Antibody Design Against a Phage Tail Protein from Pseudomonas

The target is a phage tail protein from Pseudomonas, and the sequence shown may be one domain of it. Tail proteins belong to the machinery with which a phage attaches to and infects its bacterial host.

Target sequence: MANQARGQRDYLLSVAAIRIAPLQDAADLDEATTAEVALLKKWKQYRVAVNRVPDQPDYPLSITWPVEPS

The binder is an antibody Fv, made of a heavy and a light variable domain. Residues are numbered sequentially along each chain, not by an antibody scheme.

Starting design: VH: QVQLVQSGAEVRKPGASVTVSCKTSGYTFTEDLAVWVRQAPGQGLEWMGVIFPDDGETYFAQKFKGRVTLTRDTSTSTVFMELSSLRSDDTAIYYCAREDLFLVDGTFVSKVDFWGQGTLVTVSS VL: DIVMTQSPLSLPVTPGEAASISCRSSQSVVDLFGNSVLDWYLQKPGQSPQLLIYLASYRYTGVPHRFSGSGSGTEFTLKISRVEAEDVGVYYCMQKRARPTFGQGTKVEIK

The predicted pose of the binder on its target:
Amino acid sequence: MANQARGQRDYLLSVAAIRIAPLQDAADLDEATTAEVALLKKWKQYRVAVNRVPDQPDYPLSITWPVEPS
Amino acid sequence: QVQLVQSGAEVRKPGASVTVSCKTSGYTFTEDLAVWVRQAPGQGLEWMGVIFPDDGETYFAQKFKGRVTLTRDTSTSTVFMELSSLRSDDTAIYYCAREDLFLVDGTFVSKVDFWGQGTLVTVSS
Amino acid sequence: DIVMTQSPLSLPVTPGEAASISCRSSQSVVDLFGNSVLDWYLQKPGQSPQLLIYLASYRYTGVPHRFSGSGSGTEFTLKISRVEAEDVGVYYCMQKRARPTFGQGTKVEIK
Repeated sequence: MANQARGQRDYLLSVAAIRIAPLQDAADLDEATTAEVALLKKWKQYRVAVNRVPDQPDYPLSITWPVEPS
Repeated sequence: QVQLVQSGAEVRKPGASVTVSCKTSGYTFTEDLAVWVRQAPGQGLEWMGVIFPDDGETYFAQKFKGRVTLTRDTSTSTVFMELSSLRSDDTAIYYCAREDLFLVDGTFVSKVDFWGQGTLVTVSS
Repeated sequence: DIVMTQSPLSLPVTPGEAASISCRSSQSVVDLFGNSVLDWYLQKPGQSPQLLIYLASYRYTGVPHRFSGSGSGTEFTLKISRVEAEDVGVYYCMQKRARPTFGQGTKVEIK
């Protein structure tokens, strides 16, 4: 239960990092569109929520996984 | 129904500041962006800046950096544009607008689809 | 800044004629996802601007099908297949790839 939950959390964190990196680079270079900046913020919020899954009251027995930005 | 309702016309002298408010309704205030655009008499449209109402982050056209401040009050779903060190060529109608964030064919994009009624700011000595 | 150049700046038309407005950008307006981030607006006399087309070719809700947008990268066209009296006003393109900028506007009027 806990080992599977940690594996899933680590996987979702890695996906978020891949999606964030080019958006963050564009924002840092002042080359991002407003939609790209907005998406970056949503992925960061998602990544924070994924990171905090172990803080849920019924972890690891019942987990509400955050929903990805599409 | 989405609405953006702006404060009334303002008259100022050069060197002063002005604040225009834009009260929004009909959508979730923090999910979309607020854009400011102006139009001097007989002239075209000029983009000024944008605010992300959820965290207050702002971006401006280079021309306005240092003179424009955008803020918001999430409790009243209202955005504010302050323009300082006014000059006579700042006389214009100032519009707020919603920049809606959405998906098209699996990509995240935006459209500026609802506009306020405009606020005339006159700067004269 | 990306400079948007519209032509013509004035476009007198007879009702029922087709109309074509062009917009050129000084740089590509393609975003990270391959979209041409280019909008078209109409400002009717005495009114706020209204959205017609976004992403170069997507017609906004409620906009008549006589309006169509095309182009990509740096060259864009708005077409009105049969101009009606209600289409009078100033048409603007705007890029949102960088800090947004508008074209100068094209005034469409009935001759």

The site was mostly helical. One stretch ran from T34 to Q45 and offered small or greasy residues (A35, V37, A38, L39) beside the positive K41 and K42. Around it lay P22, L23 and A26, the loop from D30 to T33, and the chain end at P69 and S70. In the starting design, heavy F52, L101 and F108 covered the greasy face, while heavy D55 and E57 formed salt bridges with K41. Light L32 and F33 lay near L23, E36 and L39, and light R99 paired with D30.

Structures and binding outcomes alike were computed, not measured, and could be mistaken. Each design below was made from the template, meaning the best design so far, and was compared with it.

1. The first design carried four heavy-chain mutations: L33I in CDR-H1, F52V and E57G in CDR-H2, and S110N in CDR-H3. It was predicted to bind more weakly than the template, which stayed in place. In the template, F52 lay against V37, A38 and K41, E57 held a salt bridge with K41, and L33 and S110 made only slight contact around T34 and A35. The model gave no reliable placement for the variant, so its new contacts cannot be read. One likely factor is that glycine has no side chain with which to pair with K41, but the four changes were not separated.

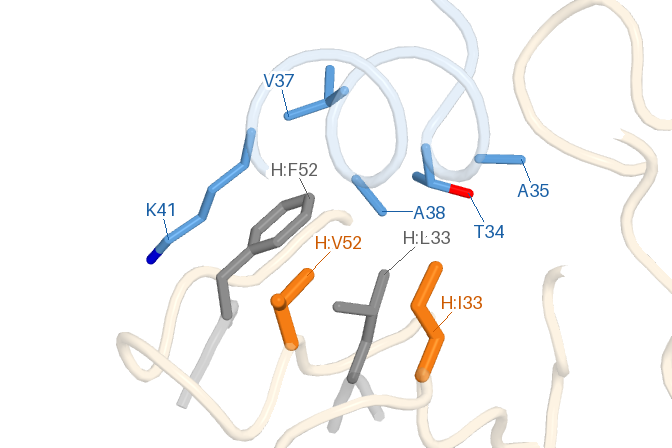
Heavy F52V and L33I near target residues T34, A35, V37, A38 and K41, with the old side chain in gray, the new one in orange and the target's residues in blue. Throughout, dashed lines are the polar contacts of just the one model drawn; a bond that most other predictions lack is treated as absent in the text.

2. The next design combined heavy F52L (CDR-H2), heavy F108A (CDR-H3) and light D31R (CDR-L1). Predicted binding was reduced, and the template was kept. Heavy F108 had covered A38, L39 and K42; alanine offers far less greasy surface there, which may have contributed. Light D31 sat close to E36, a pairing of like charges, yet a positive arginine in its place did not rescue this combination. The variant's pose was too uncertain to show what replaced the old contacts.

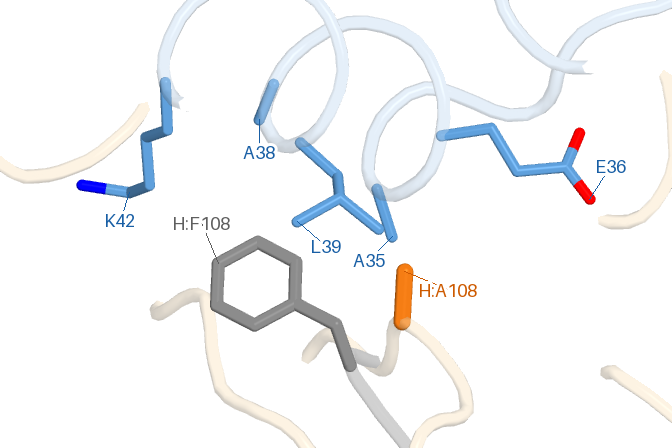
Heavy F108A, laid onto the earlier design's pose, near target residues A35, E36, A38, L39 and K42.

3. This design changed only the light chain: L32K and F33H in CDR-L1, and K96T in CDR-L3. It ranked lower than the template, which did not change. L32 had touched L23 and E36 while its backbone hydrogen-bonded to E36; F33 had rested on L39, and K96 had only brushed T33. Both CDR-L1 mutations swapped a greasy side chain for a more polar one, probably a poorer match for L23 and L39. No dependable pose was available to test that, and the mutations were not tried singly.

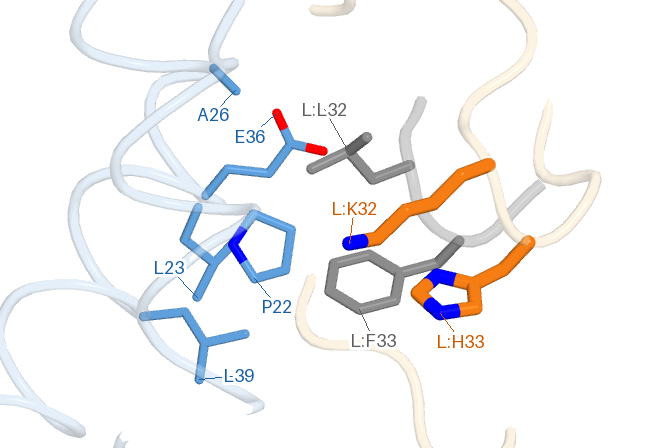
Light L32K and F33H near target residues P22, L23, A26, E36 and L39.

4. Here the heavy chain took L33F (CDR-H1), F52L (CDR-H2), and F108E and S110T (CDR-H3). The design was predicted to diminish binding, so the template carried on. F108 had been in contact with A38, L39 and K42. Glutamate could in principle attract K42, but it also brings a negative charge to greasy A38 and L39, which may have cost more. The modelled pose was again unreliable, and the share of each mutation is unknown.

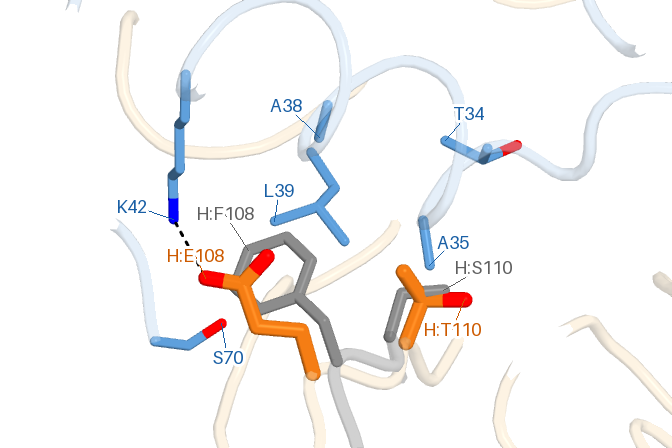
Heavy F108E and S110T near target residues T34, A35, A38, L39, K42 and S70.

5. A single mutation followed, heavy F108L in CDR-H3. Predicted affinity was far higher, and this design became the template. L108 kept the contacts with A38 and L39 but gave up the one with K42. A smaller, still greasy side chain may simply fit better here, although the contacts alone do not explain so large a gain.

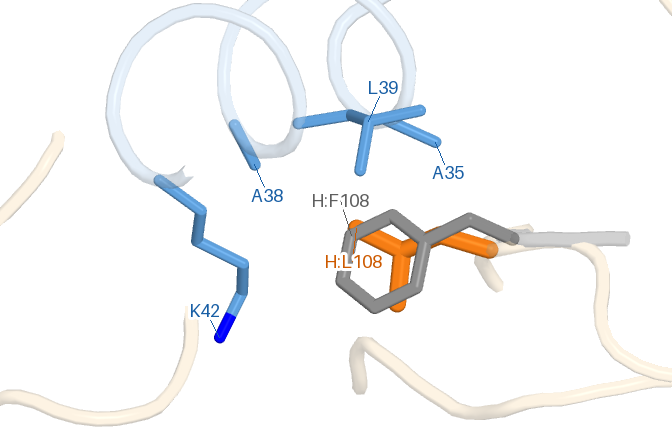
Heavy F108L near target residues A35, A38, L39 and K42.

6. Built on the new template, this design joined heavy L33V (CDR-H1), Y59F (CDR-H2) and L103D (CDR-H3) with light L32F (CDR-L1). It was predicted to bind much more weakly, and the template stood. Before the change, L33 touched T34, Y59 touched V37, L103 touched S70, and light L32 met L23 and E36. Replacing greasy L103 with a charged aspartate is one plausible cause. With no trustworthy pose and four changes at once, the blame cannot be assigned.

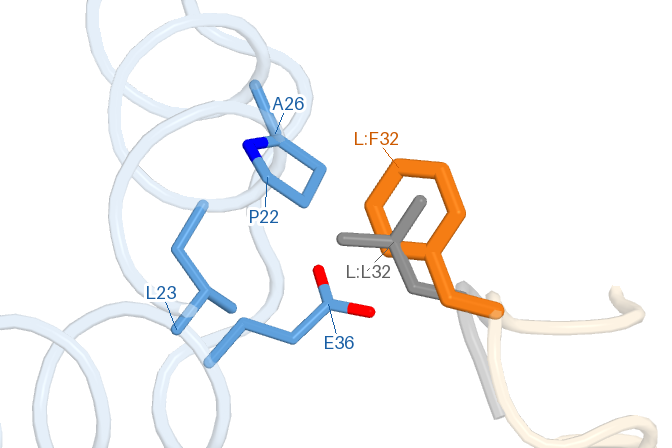
Light L32F, laid onto the earlier design's pose, near target residues P22, L23, A26 and E36.

7. Three heavy CDR-H3 mutations, L103F, V109K and K111A, were paired with light K96M in CDR-L3. The design was predicted to boost binding, and all four mutations passed into the template. Where L103 had touched only S70, F103 reached L39, P69 and S70. K109 still made slight contact with A35, M96 brushed T34 as well as T33, and position 111 had no steady contact before or after. Light F33 gained L23, while heavy L33 lost T34. The wider greasy contact of F103 may account for some of the gain, but the mutations came together.

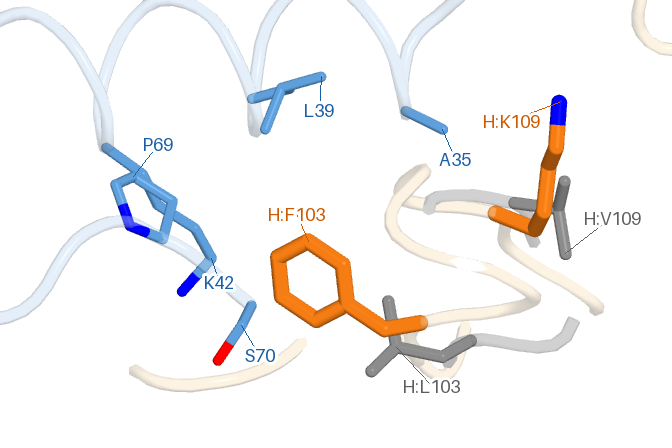
Heavy L103F and V109K near target residues A35, L39, K42, P69 and S70.

8. This design introduced heavy D32S (CDR-H1) and returned three positions to their earlier residues: heavy F103L and K109V, and light M96K. Predicted binding was greatly reduced, and the template was retained. L103 kept S70 but lost L39 and P69. Contacts also disappeared elsewhere, between heavy F52 and T34, heavy L101 and A35, and light F33 and L23, while heavy L33 regained T34. The smaller greasy surface at 103 fits the decline, though D32S and the other changes may share in it.

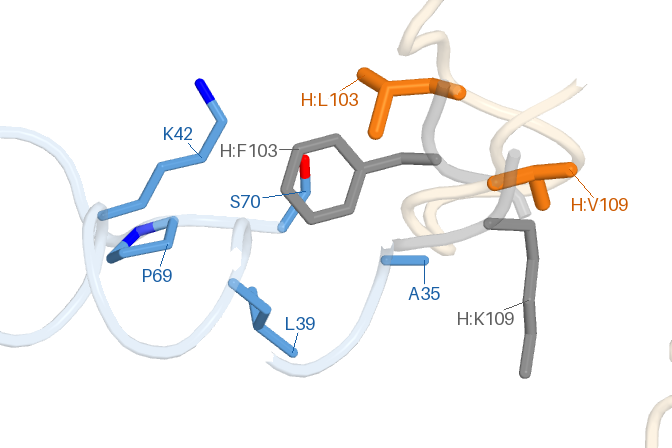
Heavy F103L and K109V near target residues A35, L39, K42, P69 and S70.

9. Polar and charged positions were altered next, with heavy E57D (CDR-H2), heavy E99N (CDR-H3), and light D31T and L32K (CDR-L1). The design ranked far lower, leaving the template as it was. In the template, E57 formed a salt bridge with K41, E99 a hydrogen bond to T34, and L32 a backbone hydrogen bond to E36. Aspartate keeps the charge of E57 but is shorter, so it may have reached K41 less well. The variant had no well-defined pose, and the effects cannot be pulled apart.

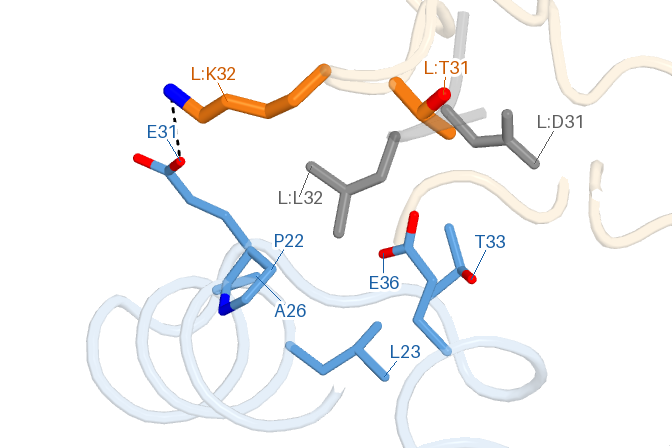
Light L32K and D31T near target residues P22, L23, A26, E31, T33 and E36.

10. Heavy D54E (CDR-H2) was combined with heavy F103L and K109V (CDR-H3) and light Y60F (CDR-L2). Predicted affinity was lower, and the template was unchanged. E54 formed a hydrogen bond with Q45, where D54 had made only slight contact. Against that, L103 lost L39 and P69, and light F33 lost L23; position 60 had no steady contact either way. The new polar contact apparently did not offset the reduced greasy contact.

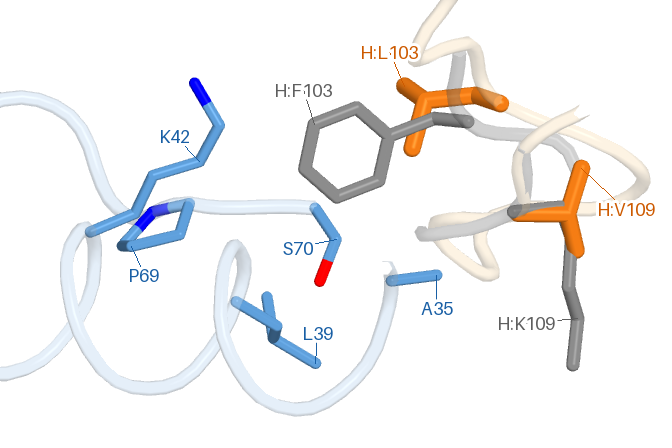
Heavy F103L and K109V near target residues A35, L39, K42, P69 and S70.

11. Heavy S110Y, in CDR-H3, was tested alone. It was predicted to bind far more weakly, so S110 remained in the template. The small serine had grazed T34 and A35; tyrosine made fuller contact with A35. Meanwhile L108 moved from A38 and K42 to A35, and L101 lost A38, although L33 regained T34 and D54 hydrogen-bonded to Q45. The bulk of tyrosine probably disturbed the neighboring loop contacts.

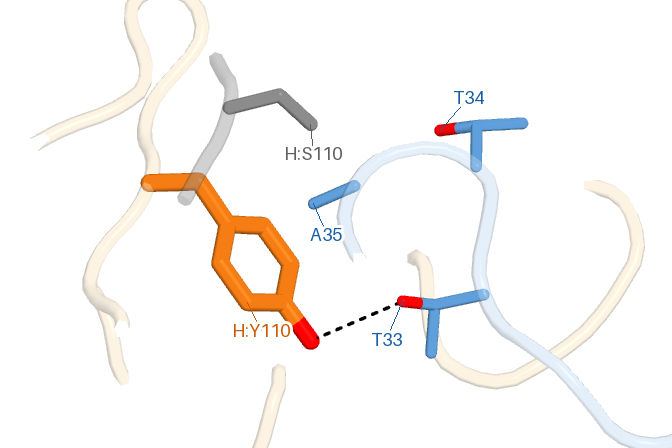
Heavy S110Y near target residues T33, T34 and A35.

12. Heavy A34V, in CDR-H1, was another single mutation. Predicted binding was essentially unchanged, and the template kept A34. Neither residue had a steady contact with the target, which is consistent with the flat result.

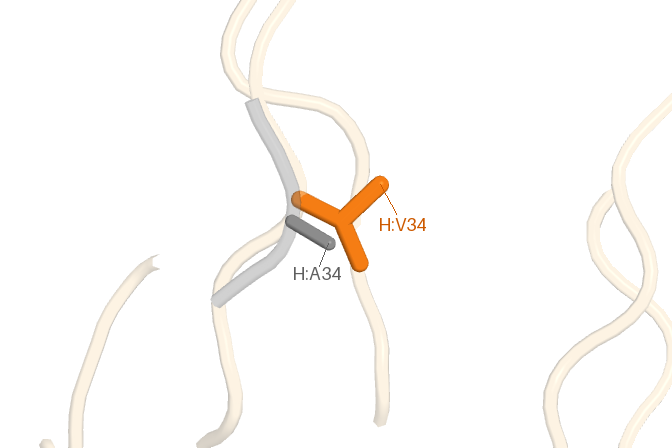
Heavy A34V, with no target residue close enough to be drawn.

13. Position 110 was revisited with heavy S110L alone. Predicted binding fell sharply, and the template still held serine. No confident placement was obtained, so the new contacts are unknown. Leucine, like tyrosine, is much larger than serine, which suggests that space near T34 and A35 is limited.

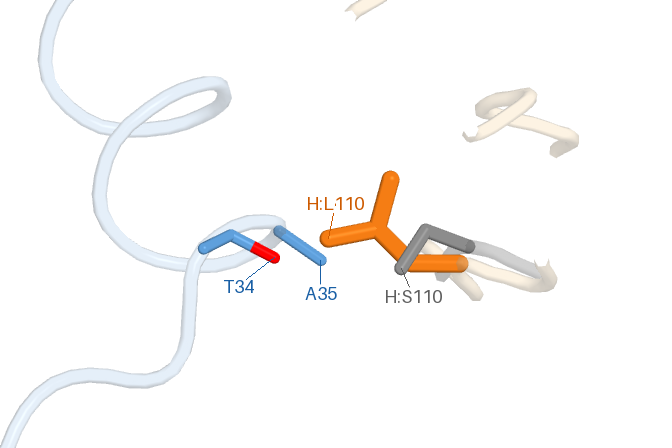
Heavy S110L, laid onto the earlier design's pose, near target residues T34 and A35.

14. Heavy F103R was the lone change in this CDR-H3 design. It was predicted to bind less tightly, and F103 stayed in the template. The arginine side chain hydrogen-bonded to the backbone of P69 and S70 and still touched S70, but the greasy contacts with L39 and P69 were gone. Those hydrogen bonds seem not to have made up for the loss of the aromatic ring.

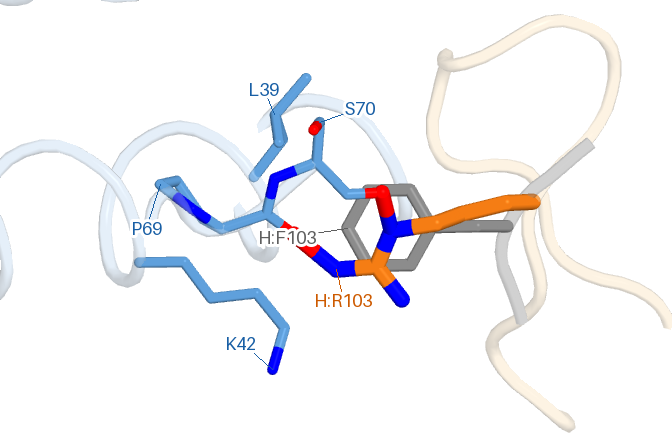
Heavy F103R near target residues L39, K42, P69 and S70.

15. Heavy K109A, also in CDR-H3, was tried by itself. The design ranked lower than the template, which kept K109. Lysine's slight contact with A35 vanished. Around it, F103 lost P69, and L108 exchanged A38 and K42 for A35 and E36, while L101 gained K42. Lysine may therefore help indirectly, by favoring the loop arrangement that suits its neighbors.

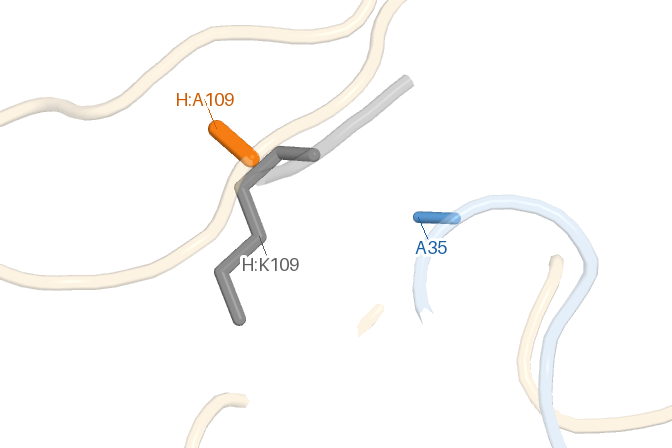
Heavy K109A near target residue A35.

16. The last design brought together heavy A34V (CDR-H1), D54E (CDR-H2) and V104L (CDR-H3). Predicted binding was improved, and all three mutations were carried into the template. E54, like D54, made only slight contact with Q45, and positions 34 and 104 had no steady contact. A34V had made no difference alone, so D54E, V104L or the combination may be responsible; the contacts do not settle it.

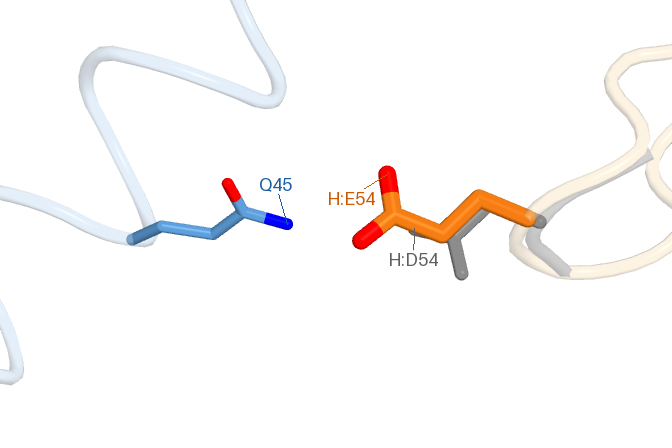
Heavy D54E near target residue Q45.

The best design overall was therefore this last one. It was predicted to bind far more tightly than the starting design, and it combines heavy A34V, D54E, L103F, V104L, F108L, V109K and K111A with light K96M.

Final design: VH: QVQLVQSGAEVRKPGASVTVSCKTSGYTFTEDLVVWVRQAPGQGLEWMGVIFPEDGETYFAQKFKGRVTLTRDTSTSTVFMELSSLRSDDTAIYYCAREDLFFLDGTLKSAVDFWGQGTLVTVSS VL: DIVMTQSPLSLPVTPGEAASISCRSSQSVVDLFGNSVLDWYLQKPGQSPQLLIYLASYRYTGVPHRFSGSGSGTEFTLKISRVEAEDVGVYYCMQMRARPTFGQGTKVEIK

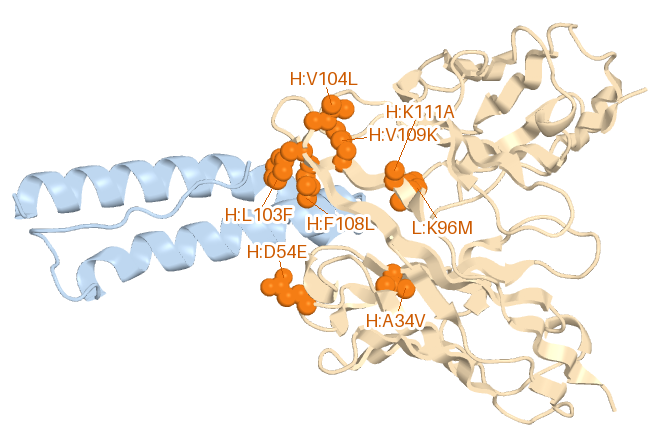
The whole final complex, with the target in pale blue, the binder in pale orange and the side chains that differ from the start shown as orange spheres.

What does this target want from a binder? The predictions favor a greasy heavy CDR-H3 surface against the helix. At heavy 108, leucine was preferred to phenylalanine in a direct test, while alanine and glutamate appeared only in weaker combinations. At heavy 103, phenylalanine was favored over arginine directly; its advantage over leucine is likely but was never isolated.

Heavy 110 should stay small, since tyrosine and leucine were each strongly disfavored alone. Lysine at heavy 109 was preferred to alanine, despite its slight contact with the target.

In CDR-H2, the final model keeps F52 over T34, V37, A38 and K41, with D55 and E57 as acidic partners for K41. Replacements at 52 and 57 appeared only in weaker groups, and D55 was never varied, so these are sensible positions to preserve rather than proven requirements. The same caution covers light L32 and F33, which suit a greasy patch near L23 and L39, and light R97 and R99, which were never changed and face E31 and D30. Light D31 sits near E36 with like charge, but neither replacement, each tried within a group, gave a better design.

Above all, the predictions advise against bulk at heavy 110 and against trading greasy contact at heavy 103 for polar contact.